Substitutions in an antibody Fv directed at a 4Fe-4S ferredoxin-type domain

The target was a 4Fe-4S ferredoxin-type domain-containing protein from unclassified Elusimicrobiota.

Target sequence: MKKVKINSEKCKGCLLCISVCPNNCLKVSDKINKSGHKYVELINEEKCKFCSFCFIMCPDVAIEIVEE

Starting heavy chain (HC) and light chain (LC), each numbered sequentially: VH: QVQLQESGPGLVKPSETLSLTCTVSGGSISSSRDIWGWIRQPPGKGLEWIGSIDGSGGTLYNPSLKSRVTISVDTSKNQFSLKMNSMTAADTAVYYCARHDNPYGYSYSRDDRFKIDYWGQGTLVTVSS VL: QSALTQPPSVSGAPGQRVAISCTGSSANVGTGKGVHWYQQLPRTAPKLLIYGNSKRPSGVPDRFSGSQSGTSASLVITGLQPEDEADYFCQSLDLGRRMAVFGTGTKVTVL

Predicted starting complex, target first:
Amino acid sequence: MKKVKINSEKCKGCLLCISVCPNNCLKVSDKINKSGHKYVELINEEKCKFCSFCFIMCPDVAIEIVEE
Amino acid sequence: QVQLQESGPGLVKPSETLSLTCTVSGGSISSSRDIWGWIRQPPGKGLEWIGSIDGSGGTLYNPSLKSRVTISVDTSKNQFSLKMNSMTAADTAVYYCARHDNPYGYSYSRDDRFKIDYWGQGTLVTVSS
Amino acid sequence: QSALTQPPSVSGAPGQRVAISCTGSSANVGTGKGVHWYQQLPRTAPKLLIYGNSKRPSGVPDRFSGSQSGTSASLVITGLQPEDEADYFCQSLDLGRRMAVFGTGTKVTVL
Repeated sequence: MKKVKINSEKCKGCLLCISVCPNNCLKVSDKINKSGHKYVELINEEKCKFCSFCFIMCPDVAIEIVEE
Repeated sequence: QVQLQESGPGLVKPSETLSLTCTVSGGSISSSRDIWGWIRQPPGKGLEWIGSIDGSGGTLYNPSLKSRVTISVDTSKNQFSLKMNSMTAADTAVYYCARHDNPYGYSYSRDDRFKIDYWGQGTLVTVSS
Repeated sequence: QSALTQPPSVSGAPGQRVAISCTGSSANVGTGKGVHWYQQLPRTAPKLLIYGNSKRPSGVPDRFSGSQSGTSASLVITGLQPEDEADYFCQSLDLGRRMAVFGTGTKVTVL
């Protein structure tokens, strides 16, 4: 069973992942992390089909797709 | 071992639509975490990525081609396809289907992003009257 | 348009060393997160030669090596052999354009 994990503290808020998600499963947070960046959050997780484009495009290594 | 084979017409008239299919054997599009791509190479020239699709139908396209390209998947036939509208002489090229290895998981490095580990043989498409 | 820049050709005698540069920008090669190299023998499809800047797939001899620094990558062939005569292409993701980009290609001639 696949799961998307986001490390909010690694994210620097470039938003590339949002631009490539075909199912609108990511949004920018209203909050900032400890490094002073807005970060991305997973939303509508049930709509995610695990295409992995968000993982591929993330420069900060903040997104992982794991199998459980 | 995965094998990829392009099929479709070798000759297309100007302004018409190219339609190519890639048949995958030795692996499964629906159960794979990999990404399936189309790349072209004009004769004697370099490689150009057209776009890619995952098994669920998510797509990513070269922005310069996006307006006239559609990539689709048929998991029941273990195939993925390319349609390219409004063909011109500049689109004459060898068209390759390909697999992008997608090494995600708990311990995977992102240094491997979008590498192409399998290529089809390629099929020449000529655009001519 | 925004292909990665490679020299058009390089040549060497058997046994010699040749190097191929691949120059991009901070949006692609300069991310440091994966330049891949493909060998294309005459009239054949490309095949993966080096990935992740410096890693070799199984079956690729250790005389092929790769590196990346700044906005440039390099493929080095030592002990050049006649079968190495081919075209070589680098590839990177371009994060600004959200696409894969290839280099312009380098023909290696074995003298």

All structures and binding outcomes were predicted from modelled interfaces, not measured.

Step 1 introduced HC Y104E in CDR-H3, where the tyrosine hydrogen-bonded to target K2 and lay against S52, F55 and I65. The variant was predicted to bind worse than its parent. Glutamate kept no stable contact, probably because a small, charged side chain could not cover this partly hydrophobic patch.

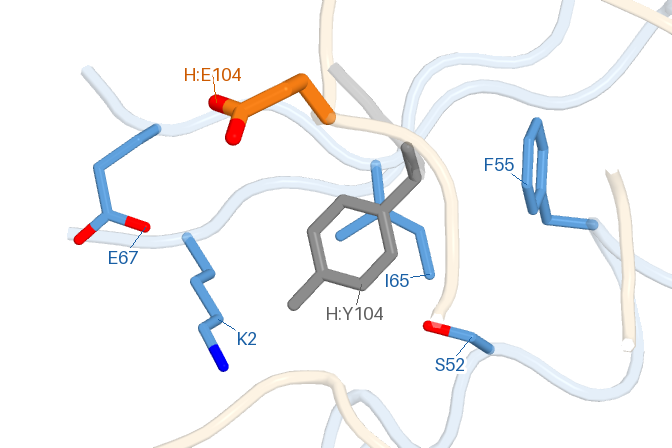
HC Y104E beside target K2, F55 and I65, with the old side chain gray, the new one orange and target residues blue. In every panel, a dashed line is a polar contact in that particular model; the discussion ignores those that don't recur across predictions.

Step 2 combined HC L60W in CDR-H2 with HC R110V in CDR-H3. The leucine touched target V20 and F53, and the arginine touched V61. With both substitutions, predicted binding weakened sharply, and no reliable pose emerged. Crowding by tryptophan or loss of arginine's reach and charge could have been responsible.

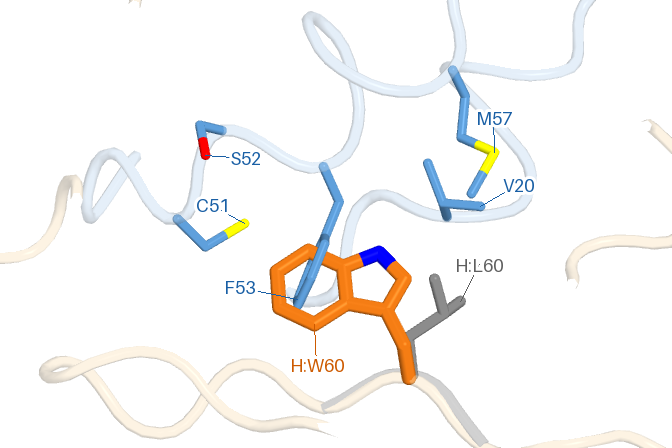
HC L60W overlaid on the parent pose, near target V20 and F53.

Step 3 paired HC I35S in CDR-H1 with HC G58F in CDR-H2. The isoleucine rested on target F53, while the glycine grazed P22 and F53. The pair yielded a binder expected to grip far less firmly. It could not be placed with confidence, perhaps through lost packing or added bulk around target F53.

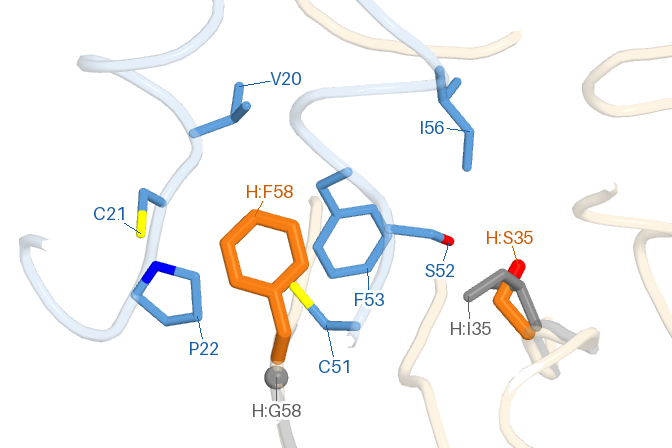
HC I35S and G58F overlaid on the parent pose, near target P22 and F53.

Step 4 made HC P103E in CDR-H3 and LC L93W in CDR-L3. The proline brushed target F55, and the leucine contacted I56. When both were applied, computed binding fell steeply. Glutamate found no stable partner, and in a shifted pose tryptophan hydrogen-bonded to target S19 and met V20 and M57. The shift may have been costly, since HC Y104 lost target K2 and S52.

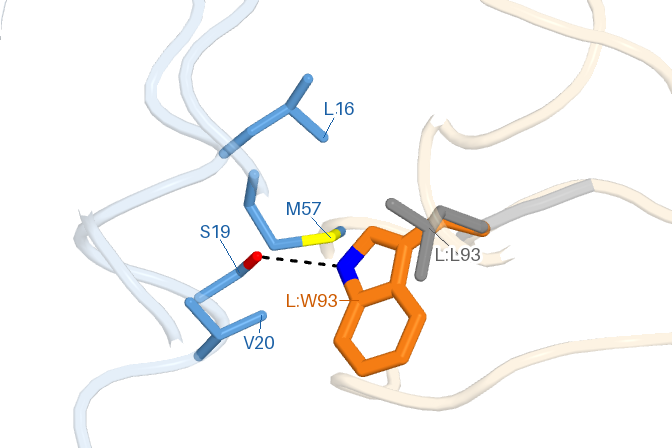
LC L93W near target S19, V20 and M57, with the parent overlaid on the new pose.

Step 5 tested LC R98Y in CDR-L3, where arginine lay across target L16, S19, V20 and M57. Incorporating it reduced predicted affinity. Tyrosine held no lasting contact, suggesting that a rigid ring could not follow the surface as arginine had. A new salt bridge from HC R33 to target E67 apparently did not compensate.

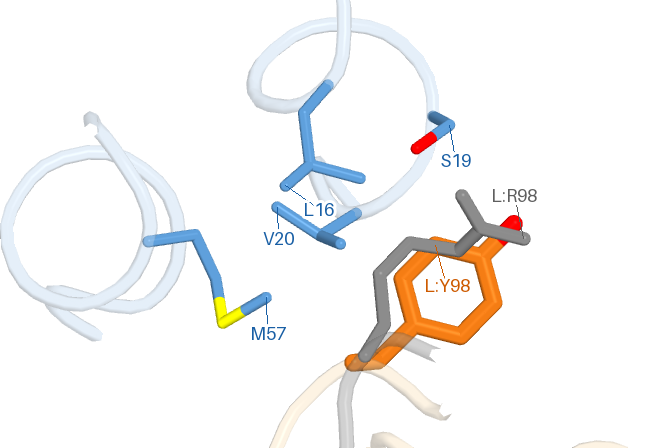
LC R98Y with target L16, S19, V20 and M57.

Step 6 made HC Y104W, replacing the tyrosine that contacted target K2, S52, F55 and I65. This variant was predicted to bind better and became the parent sequence. Tryptophan gave up the hydrogen bond but packed against target K2, F55 and I65, and HC P103 settled onto F55. Together with step 1, this suggested that aromatic surface mattered more here than a polar group.

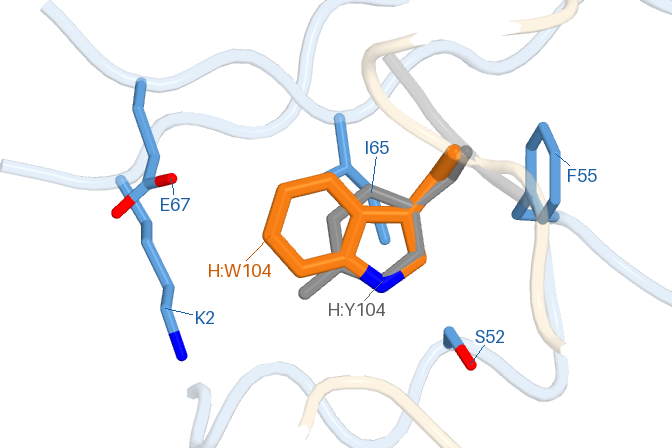
HC Y104W with target K2, F55 and I65.

Step 7 introduced HC R113K and F114K in CDR-H3. The arginine lay against target F55 and hydrogen-bonded to its backbone, while the phenylalanine touched I56. With two lysines, modelled binding weakened greatly and the pose was uncertain. Lysine offers fewer hydrogen-bond donors than arginine and less nonpolar surface than phenylalanine, and either loss may have mattered.

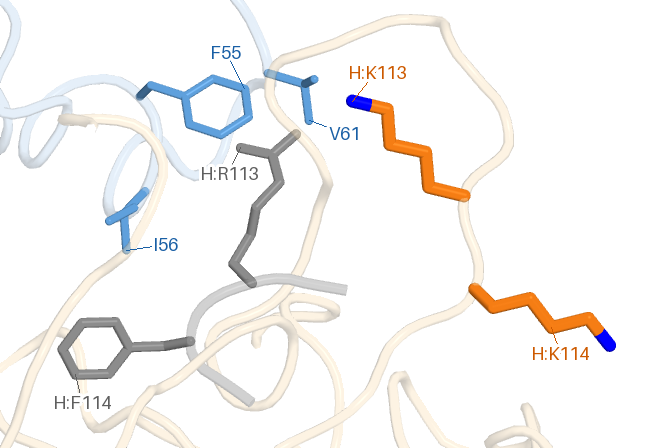
HC R113K and F114K overlaid on the parent pose, near target F55 and I56.

Step 8 combined LC L95F and M99Y in CDR-L3. The leucine contacted target L16, M57 and P59, while the methionine only skimmed M57. The resulting binder was expected to grip more firmly and became the parent sequence. Phenylalanine kept the leucine's contacts and added target C58, tyrosine covered L16, V20 and M57, and HC R113 regained hydrogen bonds to the target backbone at I56 and C58. The rings probably filled out this hydrophobic surface, although neither was tested alone.

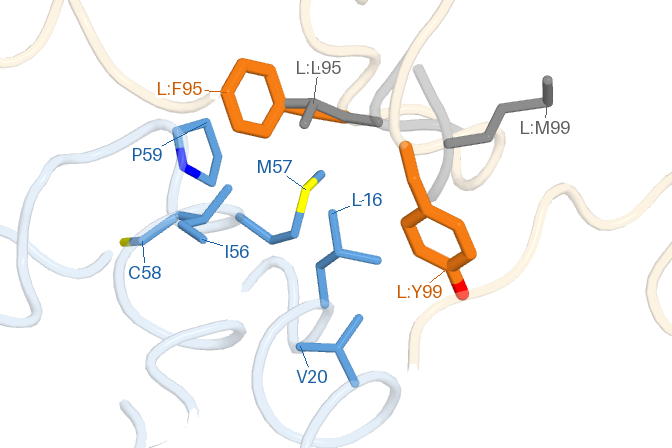
LC L95F and M99Y with target L16, V20, M57 and P59.

Step 9 paired HC I53Y in CDR-H2 with HC P103I. The isoleucine grazed target F53, and the proline rested on F55. Once both were applied, predicted binding dropped sharply. Tyrosine remained marginal and the new isoleucine made no stable contact, though hydrogen bonds to target K2 and S52 appeared elsewhere. Removing proline may have loosened CDR-H3, but its effect was not isolated.

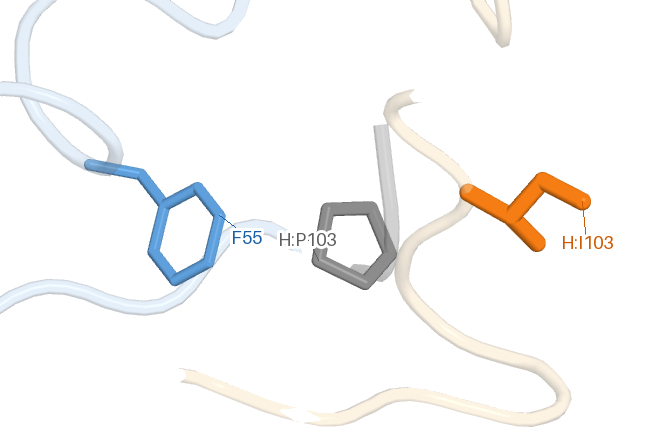
HC P103I with target F55.

Step 10 tested HC I35S alone, at the contact with target F53. Incorporating it greatly reduced predicted affinity and left no dependable pose. Serine was probably too small and polar to support the phenyl ring, a loss that could also account for step 3.

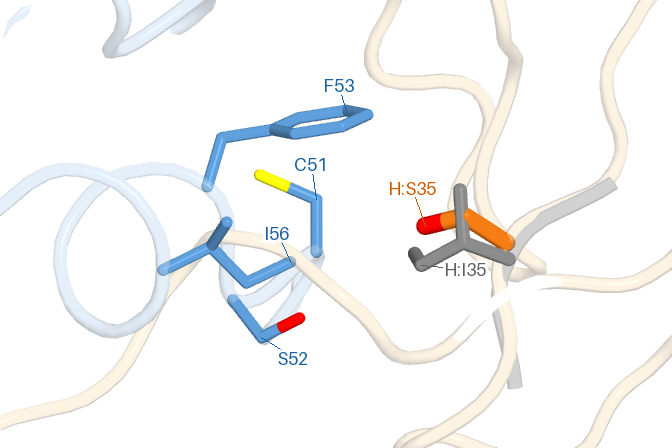
HC I35S overlaid on the parent pose, near target F53.

Step 11 tested LC L93W alone, where leucine met target I56. The variant was predicted to bind far worse. No pose was trustworthy, which, like the shift in step 4, suggested that the site could not accommodate an indole ring.

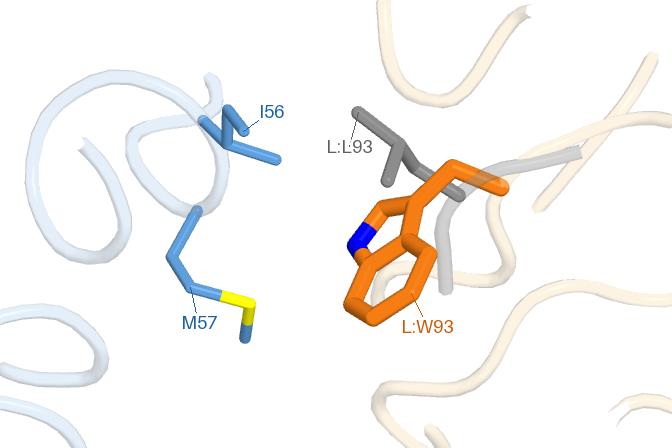
LC L93W with target I56 and M57.

Step 12 placed LC L93F at the same contact with target I56. With this substitution, computed binding weakened severely. Phenylalanine reached target I56 and M57, but HC R113 lost its hold on F55 and HC L60 lost M57. Even this smaller ring appeared to displace its neighbors.

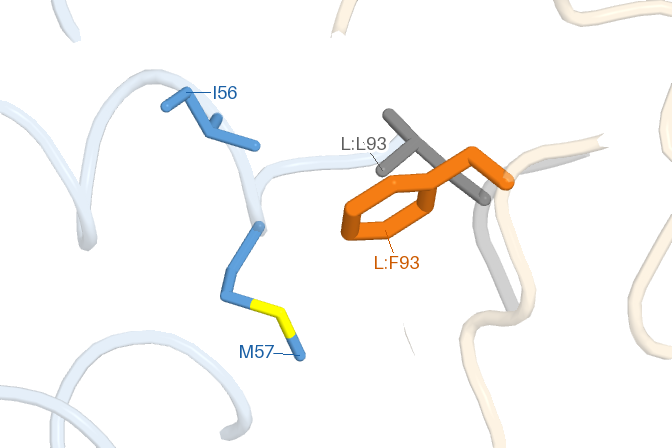
LC L93F with target I56 and M57.

Step 13 made HC S56T in CDR-H2, where serine touched target K49. It yielded a binder predicted to grip about as firmly, and the parent sequence was retained. Threonine kept the same contact, so its extra methyl group seemed to add little.

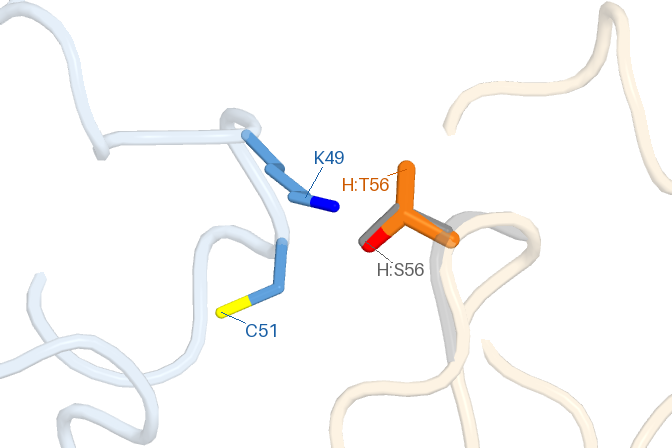
HC S56T with target K49 and C51.

Step 14 combined HC R113L with LC L93I. The arginine hydrogen-bonded to the target backbone at F55, I56 and C58, and both original residues lay against I56. When the pair was applied, modelled binding fell steeply, with no convincing pose. Leucine's side chain cannot make those hydrogen bonds, a plausible cause, though isoleucine's different branching may have contributed.

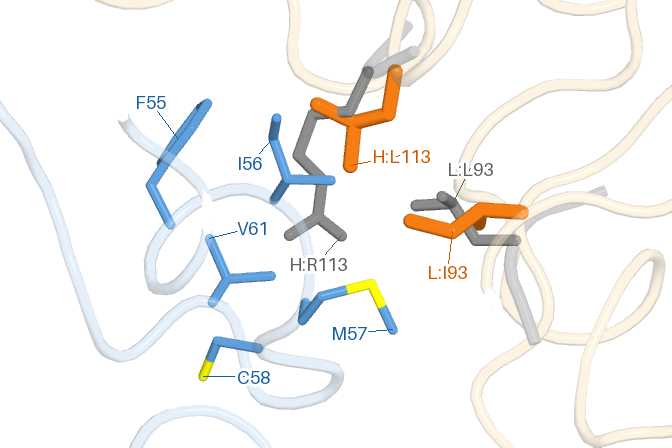
HC R113L and LC L93I with target F55, I56 and C58.

Step 15 introduced HC I35T and LC L93D, at the contacts with target F53 and I56, respectively. Incorporating them greatly reduced predicted affinity, and the binder could not be reliably positioned. Both put polar groups against hydrophobic side chains, where shedding water would probably go unrewarded.

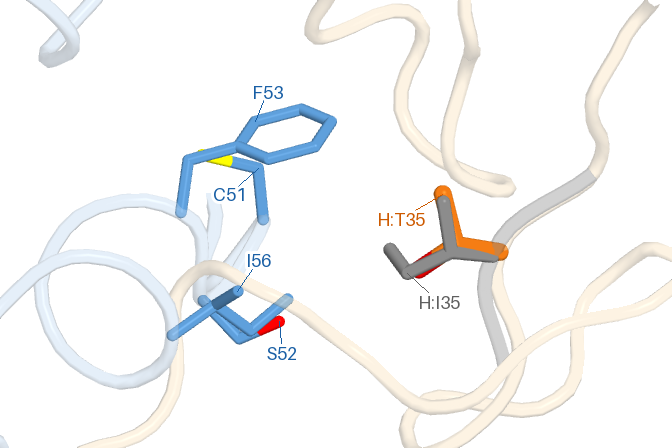
HC I35T overlaid on the parent pose, near target F53 and I56.

Step 16 tested LC K33F in CDR-L1, where lysine touched target V61. This variant was predicted to bind far worse. Phenylalanine contacted target P59 and V61, which did not itself explain the decline. The cost may have been indirect, as HC L60, LC F95 and LC R97 lost packing against target M57, C58 and L16, respectively.

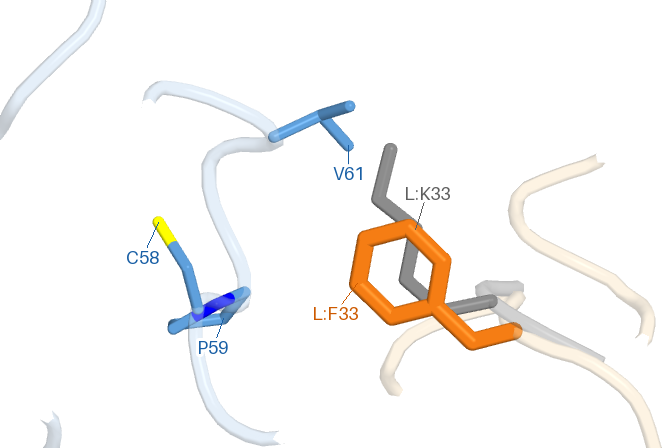
LC K33F with target C58, P59 and V61.

The best design carried HC Y104W, LC L95F and LC M99Y. It had a confidently modelled interface and was predicted to bind far better than the starting Fv.

Final sequences: VH: QVQLQESGPGLVKPSETLSLTCTVSGGSISSSRDIWGWIRQPPGKGLEWIGSIDGSGGTLYNPSLKSRVTISVDTSKNQFSLKMNSMTAADTAVYYCARHDNPWGYSYSRDDRFKIDYWGQGTLVTVSS VL: QSALTQPPSVSGAPGQRVAISCTGSSANVGTGKGVHWYQQLPRTAPKLLIYGNSKRPSGVPDRFSGSQSGTSASLVITGLQPEDEADYFCQSLDFGRRYAVFGTGTKVTVL

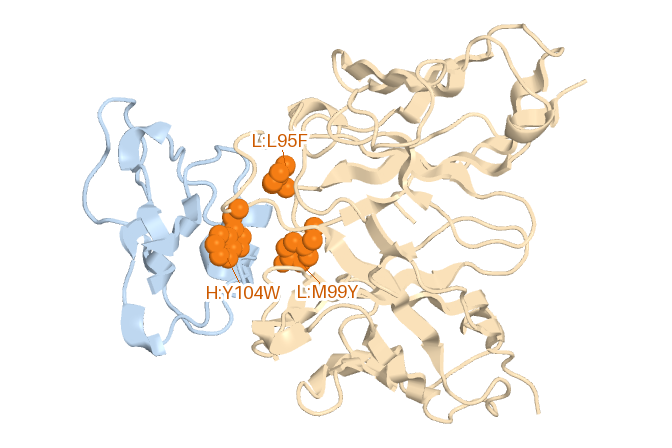
The final complex, with the target pale blue, the binder pale orange and the substituted side chains as orange spheres.

Overall, the predictions favored broad coverage of the target's hydrophobic surface. They preferred tryptophan at HC 104, against target K2, F55 and I65, and the aromatic pair LC F95 and Y99, over target L16, V20, M57 and P59. Aliphatic side chains suited HC I35, on target F53, and LC L93, on target I56. Paired substitutions gave less direct support for keeping HC R113 to hydrogen-bond with the target backbone, along with HC L60, P103, R110 and F114, while HC 56 accepted serine or threonine. The predictions argued against glutamate at HC 104, small polar residues at HC 35, and rings at LC 93, LC 33 or LC 98.